User: What surface does this nanobody cover on its target, a DUF86-containing protein from Desulfofervidus auxilii?

Target: MILKERIIKERVKELKEVIENLKEISQLSQDEFVSSYKHYWLAERGLQLAAEILFDIGNHILAGYYKISAKDYEDILDKLKEMKVISPNLRNRLLGLGGFRNILVHEYLIIDRNKIYDELKTGLIDFEDFIKETISWLKKVK

Starting nanobody: DVQLQESGGGLVQAGGSLRLSCAASGSISSISQLGWWRQAPGKEREFVARIWFSIVTALADSVKGRFTISIDSAENTLALQMNRLKPEDTAVYYCFARSGRDYWGQGTQVTVSS

Co-folded model of the target and the binder:
Amino acid sequence: MILKERIIKERVKELKEVIENLKEISQLSQDEFVSSYKHYWLAERGLQLAAEILFDIGNHILAGYYKISAKDYEDILDKLKEMKVISPNLRNRLLGLGGFRNILVHEYLIIDRNKIYDELKTGLIDFEDFIKETISWLKKVK
Amino acid sequence: DVQLQESGGGLVQAGGSLRLSCAASGSISSISQLGWWRQAPGKEREFVARIWFSIVTALADSVKGRFTISIDSAENTLALQMNRLKPEDTAVYYCFARSGRDYWGQGTQVTVSS
């Protein structure tokens, strides 16, 4: 296994672990979730980490295999689609993820716990599909 | 349950404008993700625009610079302003909401003639 493949696989493992932990939190009722900082702080941080790891994987792929330097989060997604690492459908589902990550980091006063819960219930599939498409791409690029 | 009803579709000449609206049965400003998708005859439904947390917007490449997504909290509606319309924008446009699960409207037809 070459060094750049190993780094990507390690990041994918990290992303899987974050997503599984978020899935655990998603099993709570909405009332249980919003009533305890132990739940919503972990979910906010977990979603932030998931987004950051996704973009880190993207950067490692672009720099390591294609010698591309992306300008920002949206450019990472565009370049991954252009190089056929991810499908156009998945790229479209991920549009805005960088902005979402920035809300979690910089706009904490406007974070709505109920909206975080909604993302836990229905948004984790986008990260799971990113993992699947990245693994599929890794098999092809060898 | 969230019920969504689109309006504002119709026939327009290329280069023209239309504004779509989507009414929701609950408070639209409390919904985490709202958007518009479209489906042309013989094609799969495709993403058009999304707004997260009433703030973060994203648009498909084919509509950037021409379409704008917004929320009108006073009217409790999601809007899609479509400018410089092209024949390839012809489709049924669906309102989308993510609120614990995914909800879809019935769709509104937009037809752009050349």

Expert: It covers a largely helical surface. The target's L95, G96, L97, G99, F100, I103 and I116 form a nonpolar patch, bordered by polar residues such as N92, R93, K115, D118 and T122. Numbering runs sequentially along each chain, with no antibody scheme. All structures and binding effects discussed here are computed predictions rather than measurements.

User: What does the substitution W52R do in the binder's CDR2?

Expert: W52 rests against the target's G96, L97 and F100. Arginine here is predicted to impair binding, so the starting design remains the current lead. The variant has no reliable bound pose, perhaps because this design depends on the broad ring to cover those residues.

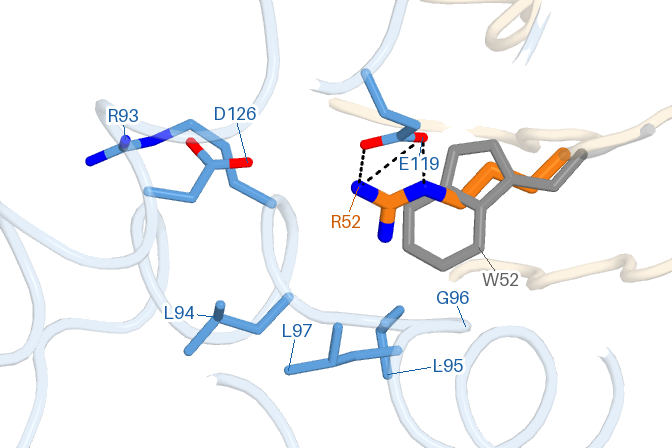
W52R near the target's L95, G96, L97 and E119, with the old side chain gray, the new one orange and target residues blue. Dashes in these pictures mark polar contacts in a single prediction; only those that persist from model to model count as bonds in the text.

User: How about R98Y in CDR3?

Expert: R98 touches the target's T122 and hydrogen-bonds to it. This substitution is expected to hurt and is dropped. The binder's placement becomes uncertain; a rigid ring may be unable to reach this polar edge as flexible arginine does.

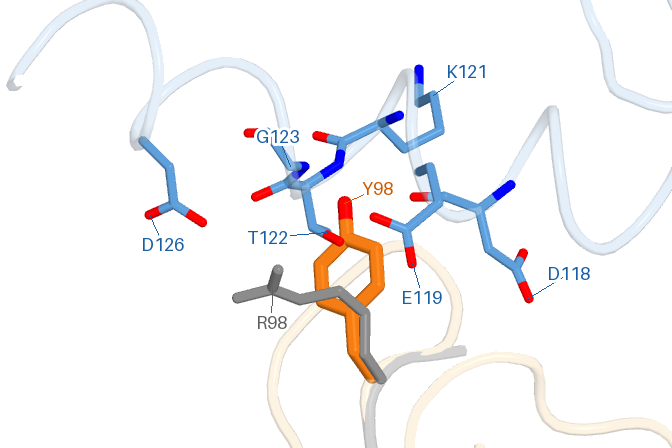
R98Y laid onto the earlier design's pose, beside the target's D118, T122 and D126.

User: And R50D in CDR2?

Expert: R50 hydrogen-bonds to the target's backbone at N92 and L95 and lies against R93. The predicted effect is negative, and the current lead stands. No dependable pose emerges. Aspartate is probably too short and polar to cover this stretch, and its charge is a poor match for backbone carbonyls.

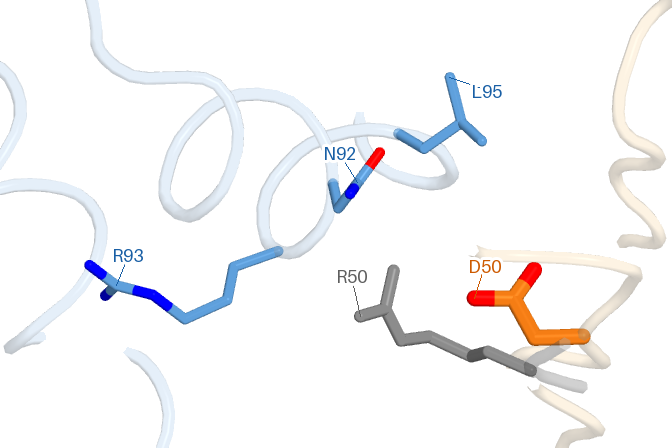
R50D with the target's N92, R93 and L95.

User: What happens with F53P in the same loop?

Expert: F53 nestles among the target's F100, I103, K115 and I116. Proline is predicted to impair binding severely and is not kept. Its contacts cannot be assigned, but it plausibly removes much of the nonpolar contact while constraining the loop's backbone.

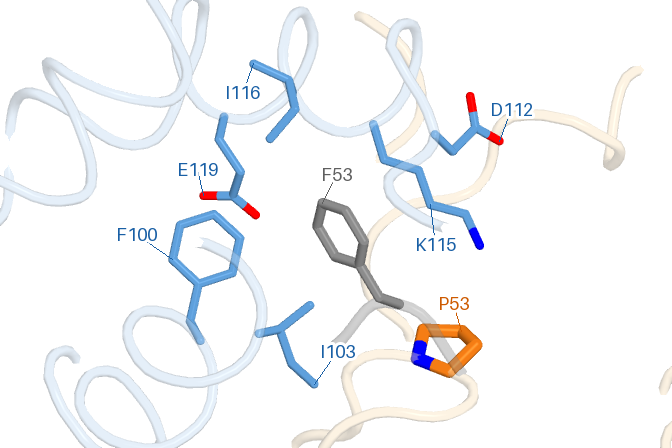
F53P among the target's F100, I103, K115 and I116.

User: What about S32K in CDR1?

Expert: S32 sits against the target's K115 and D118. Lysine is expected to hurt, so serine stays. The modelled complex is unreliable, though a long, positive side chain might crowd this spot or repel the target's K115.

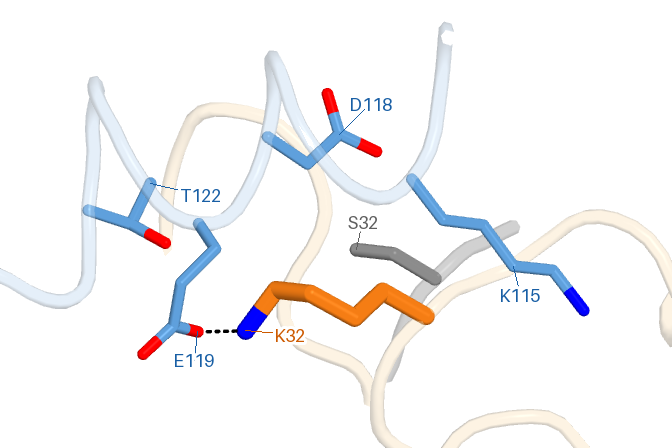
S32K beside the target's K115, D118 and E119.

User: How does F53M fare?

Expert: This again replaces the ring that meets the target's F100, I103, K115 and I116. Methionine is predicted to improve binding, and this variant becomes the current lead. M53 touches the target's F100, K115 and I116. Elsewhere, the binder's S32 and Q33 gain hydrogen bonds to the target's E119, and S32 bonds through its backbone to D118. The binder gives up a salt bridge from D61 to target R91, and hydrogen bonds from R98 to target T122 and from G100 to target D118. A flexible nonpolar chain may let the whole interface settle differently.

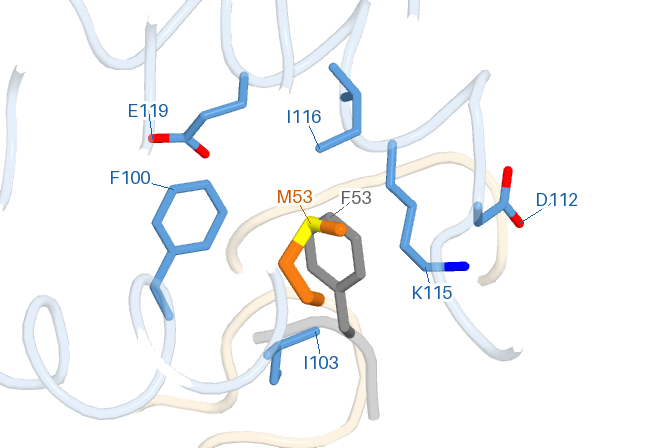
F53M with the target's F100, I103, K115 and I116.

User: What does I55W do in CDR2?

Expert: In the current lead, I55 contacts the target's I103 and I110. The predicted effect is strongly negative, so isoleucine is retained. The variant cannot be placed with confidence; tryptophan is likely too bulky here, despite being hydrophobic.

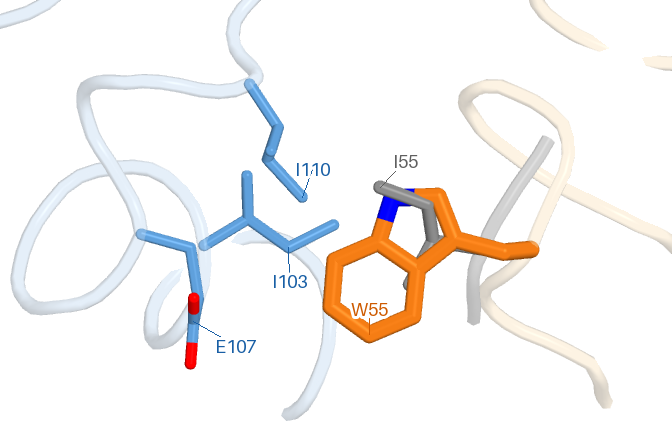
I55W near the target's I103, E107 and I110.

User: And M53Y?

Expert: M53 lies against the target's F100, K115 and I116. Tyrosine is expected to hurt badly, and methionine stays. There is no trustworthy pose to inspect. Since phenylalanine fits the starting design, the trouble may be the added hydroxyl, which lengthens a rigid ring and brings polarity into a greasy site.

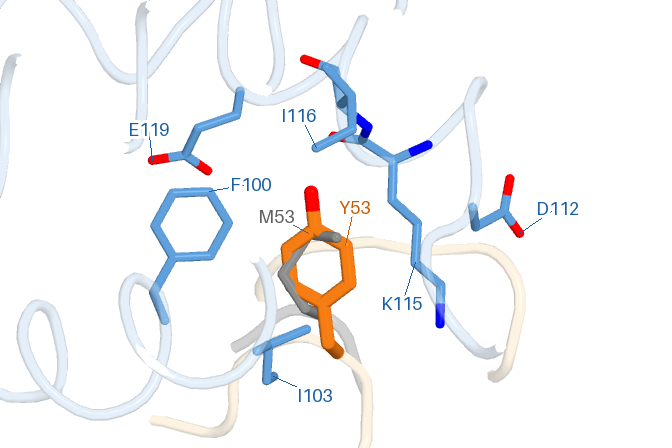
M53Y among the target's F100, K115 and I116.

User: Next door, what about S54G?

Expert: S54 only grazes the target's K115. Glycine is expected to help and joins the current lead. It too hardly meets K115, while the binder's S32 now presses against the target's E119. The local contacts do not explain the gain, though glycine's backbone freedom might ease the CDR2 turn.

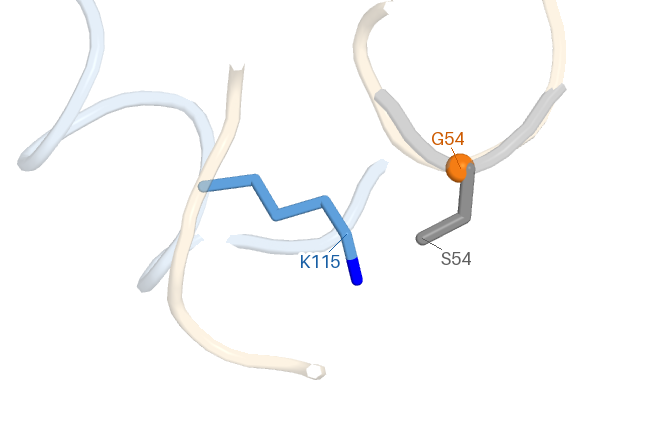
S54G beside the target's K115.

User: What follows from S29R in CDR1?

Expert: S29 uses its backbone to hydrogen-bond to the target's K115. Arginine is predicted to impair binding and is set aside. The backbone bond survives, and the binder's K64 gains a salt bridge with the target's E74, but its W52 loses contact with the target's L95. The cause is unclear; extra positive charge near K115 could contribute.

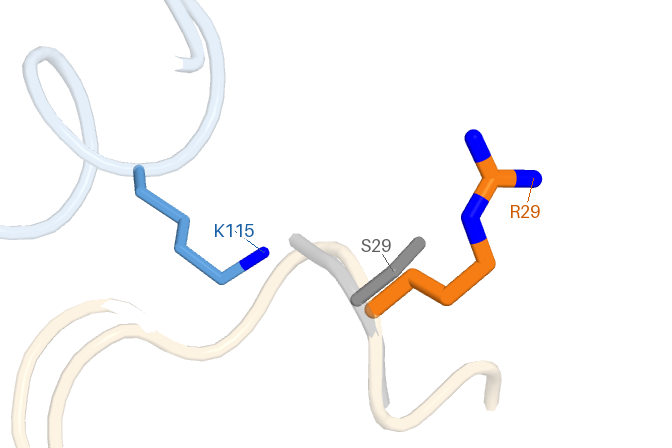
S29R with the target's K115.

User: How about A58V in CDR2?

Expert: A58 touches the target's L95. Here the predicted effect is positive, and valine is carried forward. V58 meets the same leucine, probably covering it more fully with its branched side chain. The binder's Q33 and R98 gain contacts with the target's E119 and R93, respectively, while V56 leaves target G96 and R98 loses a hydrogen bond to the target's T122 backbone.

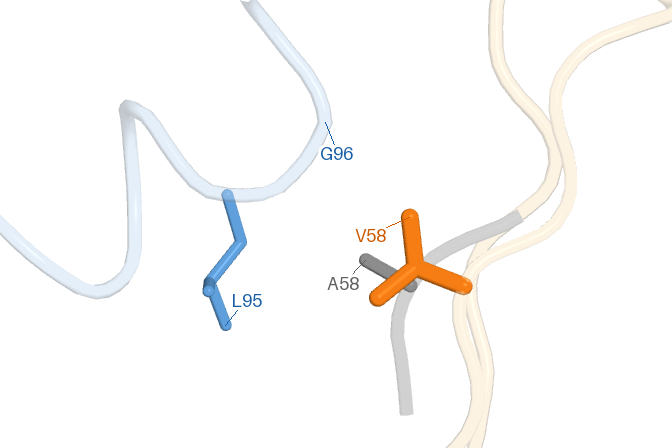
A58V next to the target's L95 and G96.

User: What does W52R do on this current lead?

Expert: W52 now contacts the target's L97 and F100. This time arginine is predicted to improve binding, and the variant takes over as the current lead. R52 lies along the target's G96 and L97, hydrogen-bonds to the L95 backbone and forms a salt bridge with E119. The binder's W37, R50 and V56 also pick up contacts with the target's N92, L95 and G96, respectively.

The same substitution is expected to hurt the starting design, which lacks F53M, S54G and A58V. Those changes may position the loop so that arginine can reach E119, but no variant shows which of them matters.

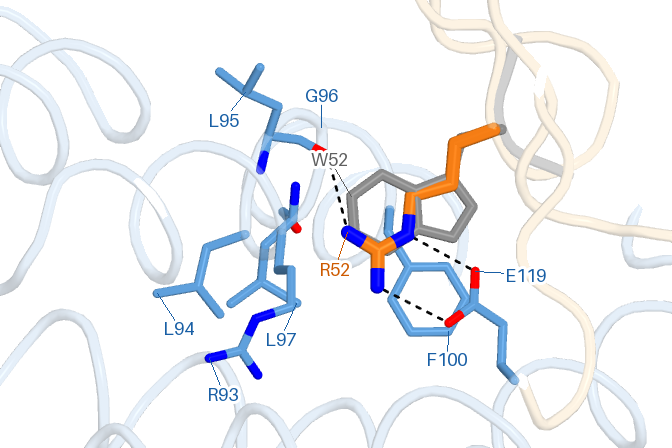
W52R with the target's L95, G96, L97, F100 and E119.

User: And R52I?

Expert: R52 has the contacts just described, with the target's L95, G96, L97 and E119. Isoleucine is expected to hurt, so arginine remains. I52 touches only G96, and the binder's W37 and R50 lose contacts too. It likely offers neither arginine's polar reach nor tryptophan's broad surface.

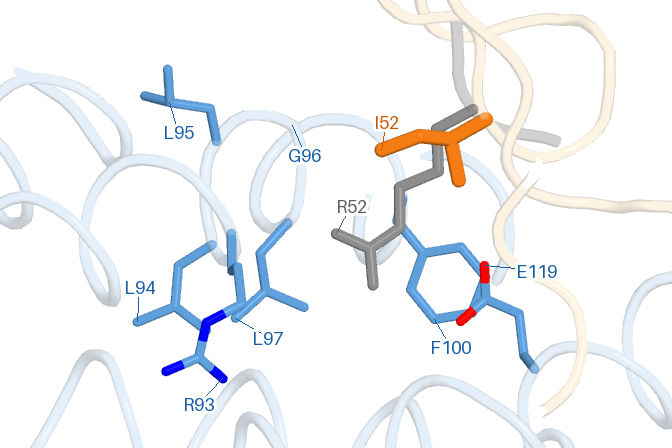
R52I near the target's L95, G96, L97 and E119.

User: What about S29G?

Expert: S29 still makes its backbone hydrogen bond to the target's K115. The predicted effect is roughly neutral, leaving the current lead unchanged. Glycine makes the same bond, which suggests that the serine side chain adds little.

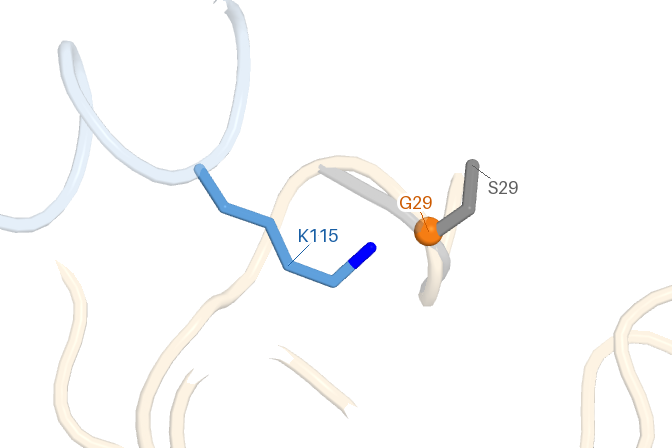
S29G beside the target's K115.

User: How does R50F fare?

Expert: R50 now hydrogen-bonds to the target's backbone at N92, R93 and L95, and also leans on L95. Phenylalanine is expected to help and enters the current lead. F50 keeps only the nonpolar contact with L95. The lost bonds may barely have repaid the cost of stripping water from arginine, whereas a ring covers leucine without burying a charge. That would also fit the poor prediction for aspartate.

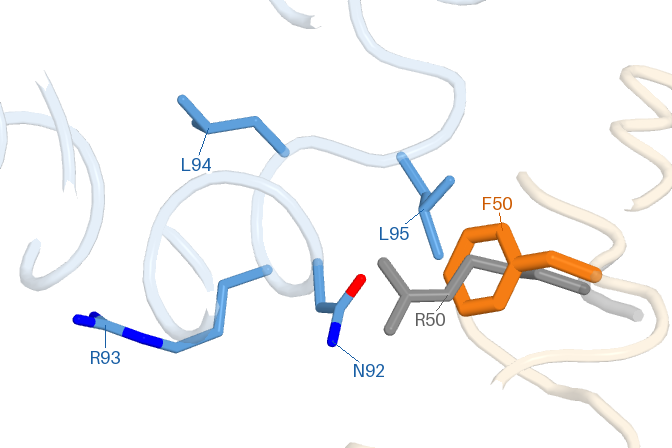
R50F with the target's N92, R93 and L95.

User: Which design comes out best overall?

Expert: The one combining R50F, W52R, F53M, S54G and A58V, all in CDR2. It is predicted to bind far better than the start, with a confidently modelled interface.

Final nanobody: DVQLQESGGGLVQAGGSLRLSCAASGSISSISQLGWWRQAPGKEREFVAFIRMGIVTVLADSVKGRFTISIDSAENTLALQMNRLKPEDTAVYYCFARSGRDYWGQGTQVTVSS

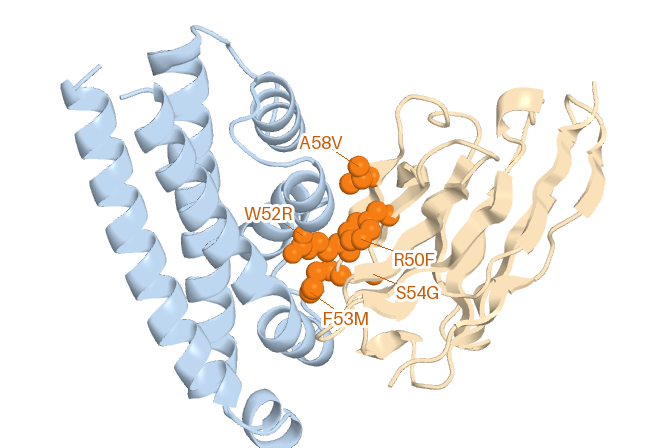
The whole final complex, with the target pale blue, the binder pale orange and side chains that differ from the start as orange spheres.

User: So what does this target want from a binder?

Expert: The predictions favor well-sized nonpolar side chains over its hydrophobic patch. The binder's F47, F50 and V58 gather around the target's L95. Flexible M53 fits among the target's F100, I103, K115 and I116, while the binder's I55 and V56 cover target I103 and its neighbors. Glycine is preferred to serine at binder position 54.

They also favor polar partners along the border. The binder's S32, Q33 and R52 converge on the target's E119, although arginine at 52 is favored only with other CDR2 changes in place. In CDR3, R98 pairs with the target's D126, and S99 and the G100 backbone bond to the target's D118 and T122.

On the binder, the predictions argue against proline or tyrosine at 53, tryptophan at 55, aspartate at 50, isoleucine at 52 and tyrosine at 98. At 29 and 32, near the target's K115, they favor small residues over long, positively charged ones.